Engineer: A glutamine on the target sits between two helices of the starting minibinder and touches both. The target is an ArsR family transcriptional regulator from Pseudohongiella, or possibly one domain of it.

Target sequence: MGLNDMETQRHRLRRLRILQALSQNRPEPIGDGLIAQVLRGDVDLSFTKFNIRNSLDYLSERGLVIITLRNDDRWMAKISADGVDFLDGLGDRHLGVAHPEDF

Starting binder: SKVRELLKELIELLKKTPGFQAGLIANLAEKILENEDPEVIEELKRMMIRALKILADNEKDEEIVKIGRKVRRELIKEINQ

Co-folded model of the target and the binder:
């Protein structure tokens, strides 16, 4: 398995973990700093503010999260109804997001 | 404190429980115990209260539900003081 395949799987898994974390605080948004705190420190996934913000943009573009605040100091986001359905195995798969059923 | 001991008990149980939700809630509890910033601790506790509500509504293991409700109740009391 090449390095690009591993990086792709890490991006997909990071996105899933962020979505799952947001789901645990539904319907309220949480900040990117708190997301970093609550996700387990898997060094391979690298939950930095930069990686979290890139993942939030990715998820938002696909309708799975709603970004409620976006400034230099803090981003806030919450899971959307489509995001909840995705986690529950309903609706379309998103190739760029790992799925709970794949594990 | 009573809340801290309950959080430790919850962590012990959830570390033995399969699934991502159990792991995430155990990590929340660990972060509440480890953090030194009162404002971050408050945010973590409020997230824990919501996460434990979801757990209680969806989990079938009665031991997990019982301890989760107990922790949730005590966290709510603590925040209201």
């Amino acid at each position: 398995m090449g390095l690009n395949d591993m990086e792709t799987q890490r991006h997909r898994l990071r996105r899933l973990r962020i979505l799952q974390a947001l789901s645990q605080n539904r319907p309220e948004p949480i900040g990117d700093g708190l997301i970093a705190q609550v996700l387990r420190g898997d060094v391979d996934l690298s939950f930095t503010k930069f990686n979290i913000r890139n993942s939030l943009d990715y998820l938002s573009e696909r309708g799975l999260v709603i970004i409620t605040l976006r400034n230099d100091d803090r981003w806030m986001a919450k899971i959307s109804a489509d995001g909840v359905d995705f986690l529950d195995g309903l609706g379309d798969r998103h190739l760029g997001v790992a799925h709970p059923e794949d594990f | 404190s009573k809340v801290r001991e309950l959080l430790k008990e919850l962590i012990e149980l959830l570390k033995k429980t399969p699934g991502f939700q159990a792991g995430l809630i155990a990590n929340l509890a660990e972060k509440i115990l480890e953090n030194e910033d009162p404002e971050v601790i408050e945010e973590l506790k409020r997230m824990m209260i919501r996460a434990l509500k979801i757990l209680a509504d969806n989990e079938k293991d009665e031991e997990i539900v019982k301890i989760g409700r107990k922790v949730r109740r005590e966290l709510i009391k603590e925040i209201n003081q």

Analyst: That is the target's Gln24, met by binder helices 2 and 3. Every structure and every effect on binding discussed here is a computed prediction, not a measurement.

Engineer: What does M47R do, in binder helix 3?

Analyst: It is predicted to be strongly deleterious. Met47 lies against the target's Asn25, Ile30 and Val38, and with arginine the model cannot place the binder reliably. A charge probably suits this largely nonpolar patch poorly.

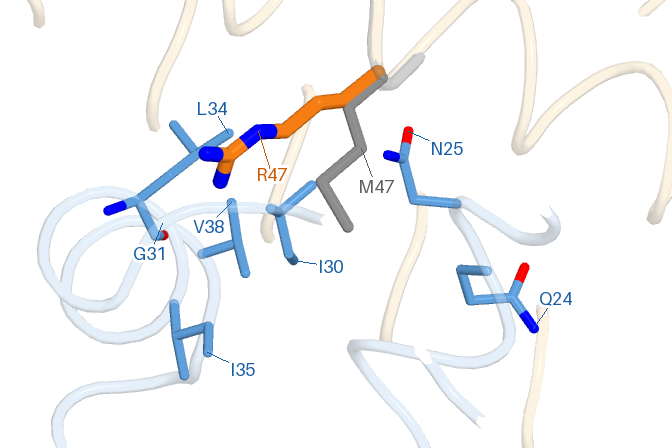
M47R, overlaid on the earlier pose near target Asn25, Ile30 and Val38, with the old side chain gray, the new one orange and target residues blue. Throughout, dashed lines are the polar contacts of just the one model drawn; the discussion ignores those that don't recur across predictions.

Engineer: And M47I at the same position?

Analyst: This is expected to be a much weaker binder. Isoleucine keeps target Ile30 and gains Leu34, but loses Asn25 and Val38. Binder Gln21 also stops packing against target Gln24, and binder Glu43 loses its salt bridge to target Arg74. In this parent sequence, methionine's flexible reach seems to matter.

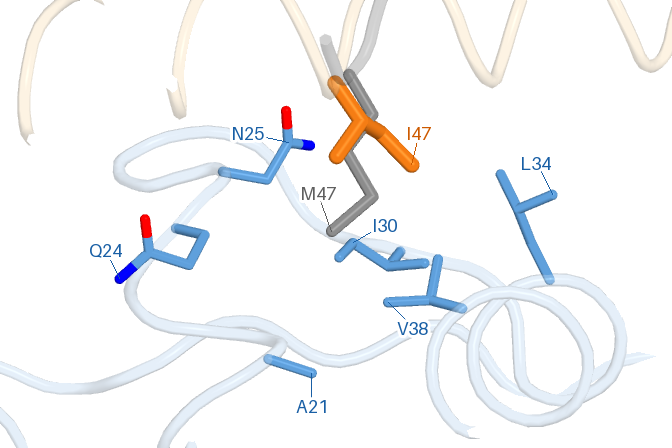
M47I with target Asn25, Ile30, Leu34 and Val38.

Engineer: What about A51V, one turn along?

Analyst: By the model, it is less likely to bind. Ala51 makes a backbone-to-backbone hydrogen bond with target Gln24. Valine trades that for packing, and binder Ile54 loses target Arg26. The extra bulk may hold the helix away.

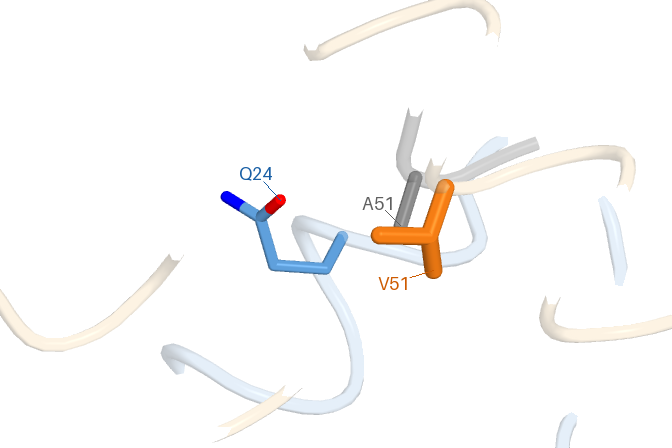
A51V with target Gln24.

Engineer: How does N27G+R50N fare, with a mutation in each helix?

Analyst: The pair is predicted to be harmful. Binder Asn27 hydrogen-bonds to the backbone of target Val38, which glycine does not replace. Asn50 hydrogen-bonds to target Asn25 but gives up the arginine's contact with Glu28. This round cannot separate the two effects.

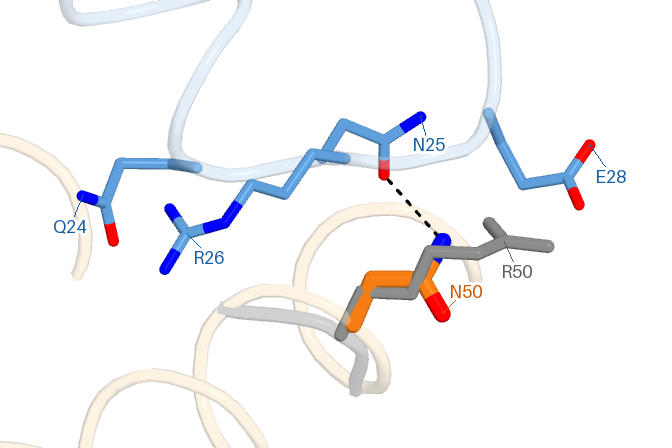
R50N, from N27G+R50N, with target Asn25 and Glu28.

Engineer: And L28F, in helix 2?

Analyst: The model expects a weaker binder. Leucine and phenylalanine both rest on target Val38, but with the ring present, binder Met47 shifts from Val38 to Leu34. The larger side chain may crowd its neighbor without reaching anything new.

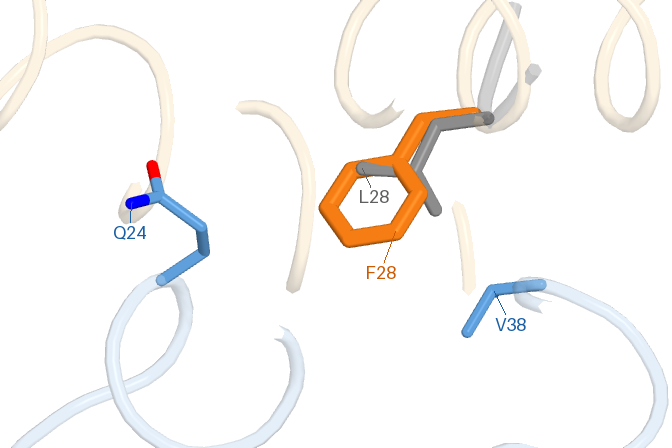
L28F with target Gln24 and Val38.

Engineer: What happens with L24I+R50Q?

Analyst: It is far less likely to bind, by the model. In the parent sequence, binder Leu24 touches target Gln24 and Val38, while Arg50 touches Asn25 and Glu28. The variant has no dependable bound structure. Isoleucine's branch near the backbone may fit badly, but neither mutation is isolated.

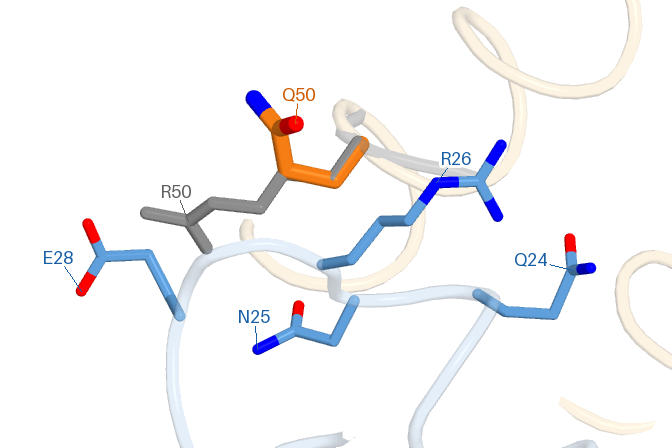
R50Q, from L24I+R50Q, overlaid on the earlier pose near target Asn25 and Glu28.

Engineer: What does L44A do, in helix 3?

Analyst: It is predicted to be very harmful. Binder Leu44 meets target Leu34, and with alanine the model finds no convincing arrangement. Shortening it presumably leaves a gap in the nonpolar packing.

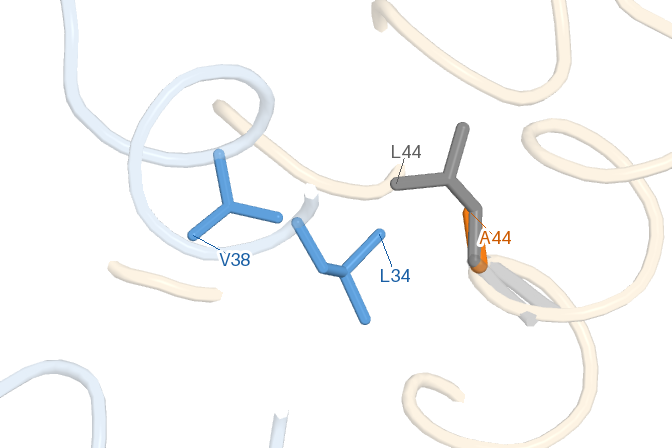
L44A, overlaid on the earlier pose near target Leu34 and Val38.

Engineer: How about K31R, in helix 2?

Analyst: That is expected to be a stronger binder, and it becomes the parent sequence. Lys31 only grazes target Gln37, whereas arginine lies against both Gln37 and Arg40. Two positive charges come close, but binder Glu34 gains a salt bridge to Arg40, which may offset the repulsion.

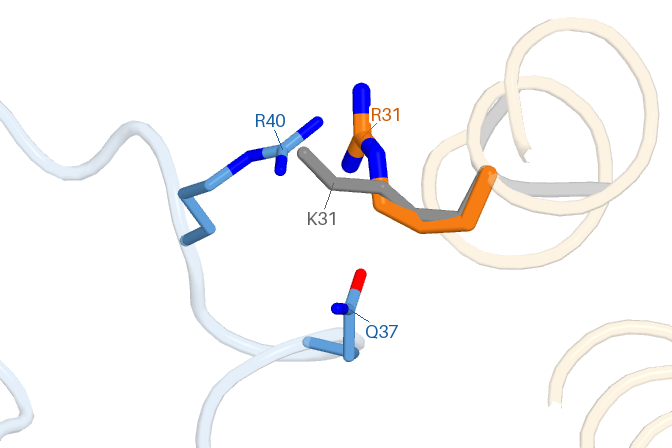
K31R with target Gln37 and Arg40.

Engineer: And I54G, in helix 3?

Analyst: The prediction is deleterious. Ile54 covers target Gln24 and Arg26, and glycine holds neither. Binder Gln21 also loses its packing on Gln24, and Ala51 its backbone hydrogen bond, so this side chain may steady the surrounding interface.

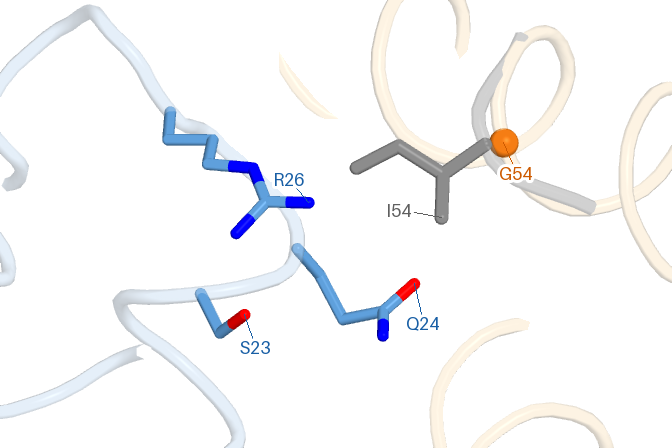
I54G with target Ser23, Gln24 and Arg26.

Engineer: What about I54V?

Analyst: It is also expected to be a weaker binder. Valine retains target Gln24 but not Arg26, and binder Gln21 again loses its packing. Being one carbon shorter apparently leaves the target's loop out of reach.

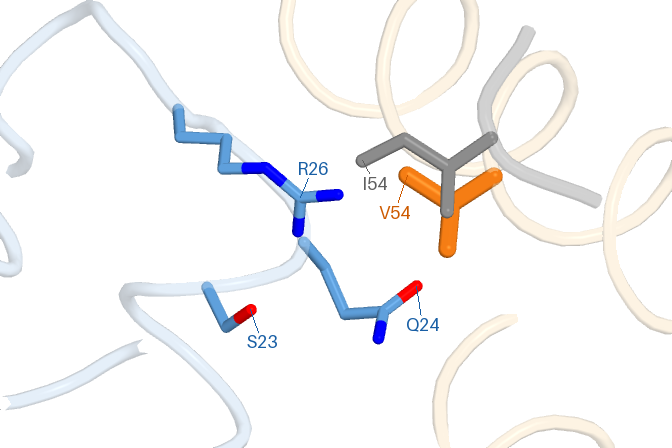
I54V with target Ser23, Gln24 and Arg26.

Engineer: And I54H?

Analyst: Histidine is predicted to be beneficial, and it joins Arg31 in the parent sequence. It keeps the packing on target Gln24 and Arg26 and adds a hydrogen bond to the Arg26 backbone. A polar ring plausibly suits this loop because it offers both surface and a bonding partner.

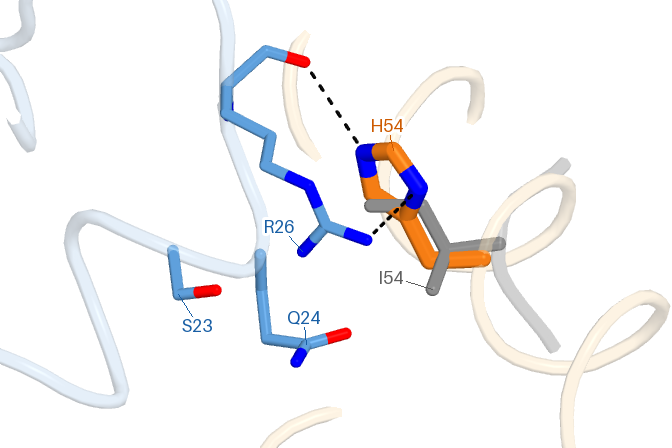
I54H with target Ser23, Gln24 and Arg26.

Engineer: What does E34R do, in helix 2?

Analyst: The model makes it less likely to bind. Binder Glu34's salt bridge to target Arg40 disappears, and arginine finds no lasting partner. Binder Arg31 swaps its packing on target Gln37 for a hydrogen bond to that residue's backbone. Clustering positive charges around Arg40 is the likely cost.

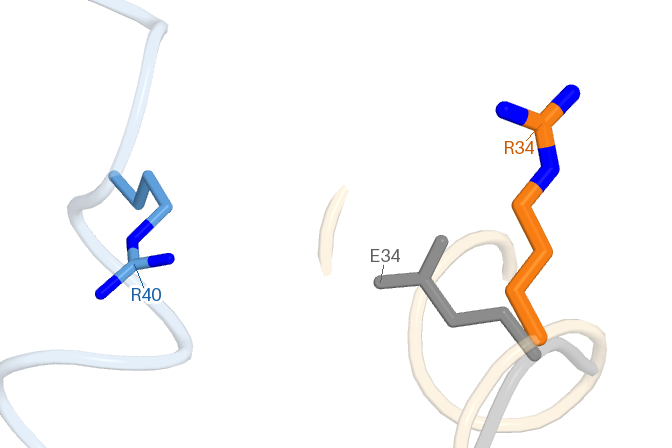
E34R with target Arg40.

Engineer: How does G23F+L24F fare, in the same helix?

Analyst: The pair is predicted to be helpful, and both mutations are carried forward. Binder Phe23 reaches target Leu39, where glycine had no stable contact, and Phe24 keeps leucine's partners, target Ala21, Gln24 and Val38. Binder Phe20 gains target Ala21, and Asn27 adds a hydrogen bond to the Arg40 backbone. Against that, binder Leu28 and Met47 leave Val38, and Ala51 loses its hydrogen bond. Broader nonpolar coverage may explain the gain, though neither ring can be credited alone.

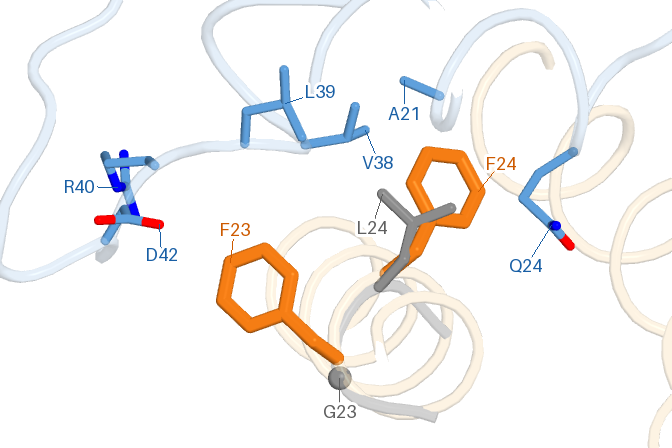
G23F+L24F with target Ala21, Gln24, Val38 and Leu39.

Engineer: What about N27G+M47I on this parent sequence?

Analyst: It is predicted to be neutral and is not kept. Gly27 loses the hydrogen bonds to the backbone of target Val38 and Arg40, while Ile47 matches methionine's contacts with Asn25 and Ile30. Binder Leu28 regains Val38, Ala51 regains its hydrogen bond, and Phe23 picks up target Gly41. Both mutations appeared in unfavorable rounds earlier, so their effects seem to depend on context. Met47, for instance, no longer has a Val38 contact to lose.

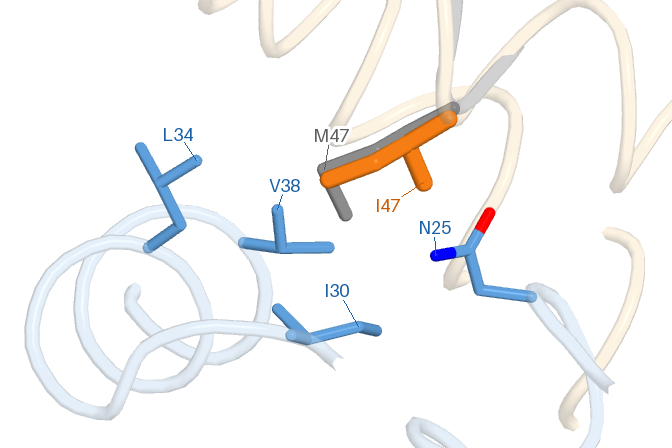
M47I, from N27G+M47I, with target Asn25, Ile30, Leu34 and Val38.

Engineer: And F20L+F23V, in helix 2?

Analyst: The model expects a far weaker binder. Binder Phe20 spans target Arg17, Gln20, Ala21 and Leu39, but leucine keeps only Gln20. Val23 loses Leu39 too, and binder Arg31 stops packing on target Arg40. Together, the smaller side chains seem unable to cover this surface.

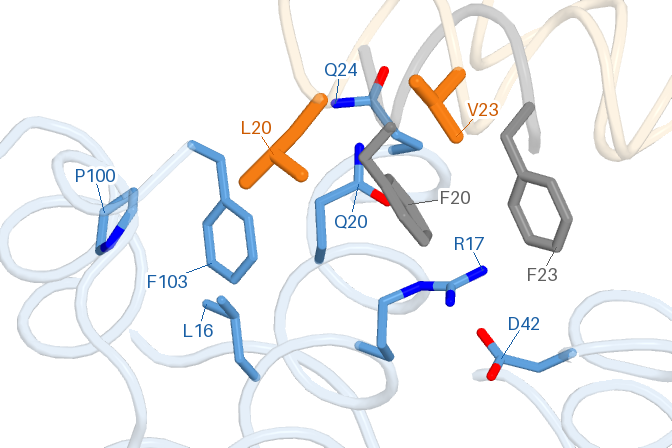
F20L+F23V with target Arg17, Gln20, Gln24 and Asp42.

Engineer: What does R50N do by itself?

Analyst: It is predicted to be harmless, with no gain, so Arg50 stays. Both side chains touch and hydrogen-bond to target Asn25. The Glu28 contact goes, while binder Phe20 gains target Gln24 and Met47 gains Leu34. This hints that N27G drove the earlier N27G+R50N loss, although the parent sequence differs.

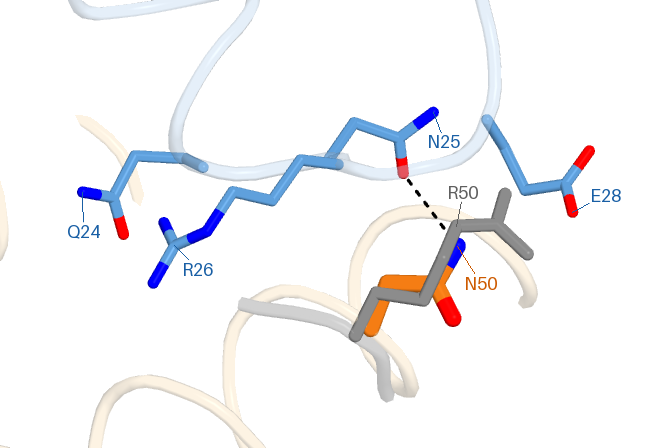
R50N with target Asn25 and Glu28.

Engineer: How about F24K, in helix 2?

Analyst: By the model, it is much less likely to bind. Binder Phe24 sits against target Ala21, Gln24 and Val38, and lysine leaves the binding arrangement uncertain. It probably forces a charge into a sheltered spot with no acidic partner.

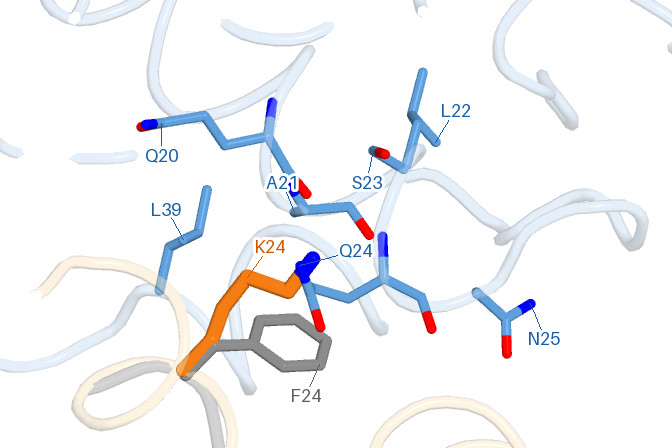
F24K, overlaid on the earlier pose near target Ala21, Gln24 and Leu39.

Engineer: And R50F?

Analyst: The predicted effect is neutral, and it is not adopted. The ring lies along target Asn25, Pro27 and Glu28, without arginine's hydrogen bond. Binder Met47 gains target Leu34 and Val38, and Ala51 recovers its backbone bond. Packing and hydrogen bonding may roughly trade off here.

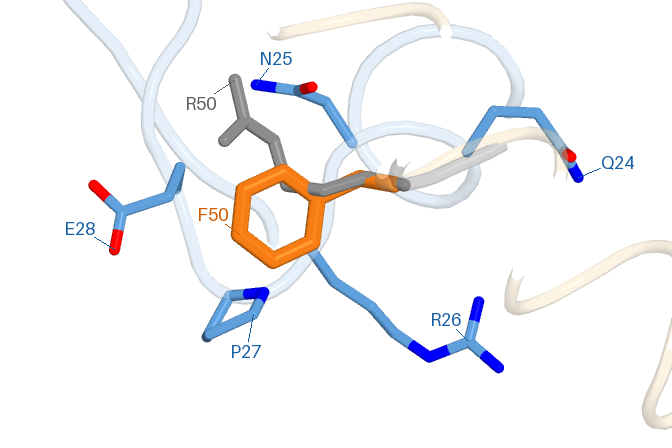
R50F with target Asn25, Pro27 and Glu28.

Engineer: Which design comes out best overall?

Analyst: The one carrying G23F+L24F+K31R+I54H. It is expected to be a much stronger binder than the start, and its modelled interface is confident.

Final binder: SKVRELLKELIELLKKTPGFQAFFIANLAERILENEDPEVIEELKRMMIRALKHLADNEKDEEIVKIGRKVRRELIKEINQ

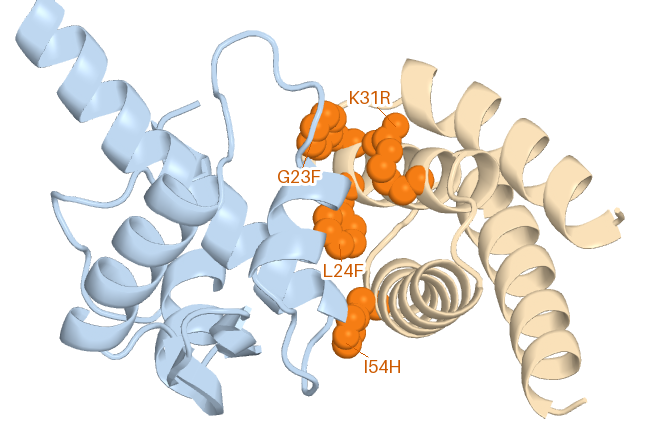
The final complex, with the target pale blue, the binder pale orange and the side chains that differ from the start as orange spheres.

Engineer: So what does this target want from a binder?

Analyst: The predictions favor a nonpolar center, with phenylalanines at binder positions 20, 23 and 24 covering target Ala21, Gln24, Val38 and Leu39. They also favor leucine at 44 and a nonpolar residue at 47, where methionine is the safer choice and isoleucine passes only alongside N27G in the later parent sequence.

Toward the edges, they favor histidine at binder position 54, bonded to the backbone of target Arg26, and arginine at 31 with glutamate at 34 around target Arg40. Binder Gln21 and Asn27 supply further hydrogen bonds, though Asn27's are not always needed. Position 50 accepts arginine, asparagine or phenylalanine.

The predictions argue against positive charge at binder positions 24, 34 and 47, shrinking 44 or 54, shrinking 20 and 23 together, and enlarging Leu28 or Ala51.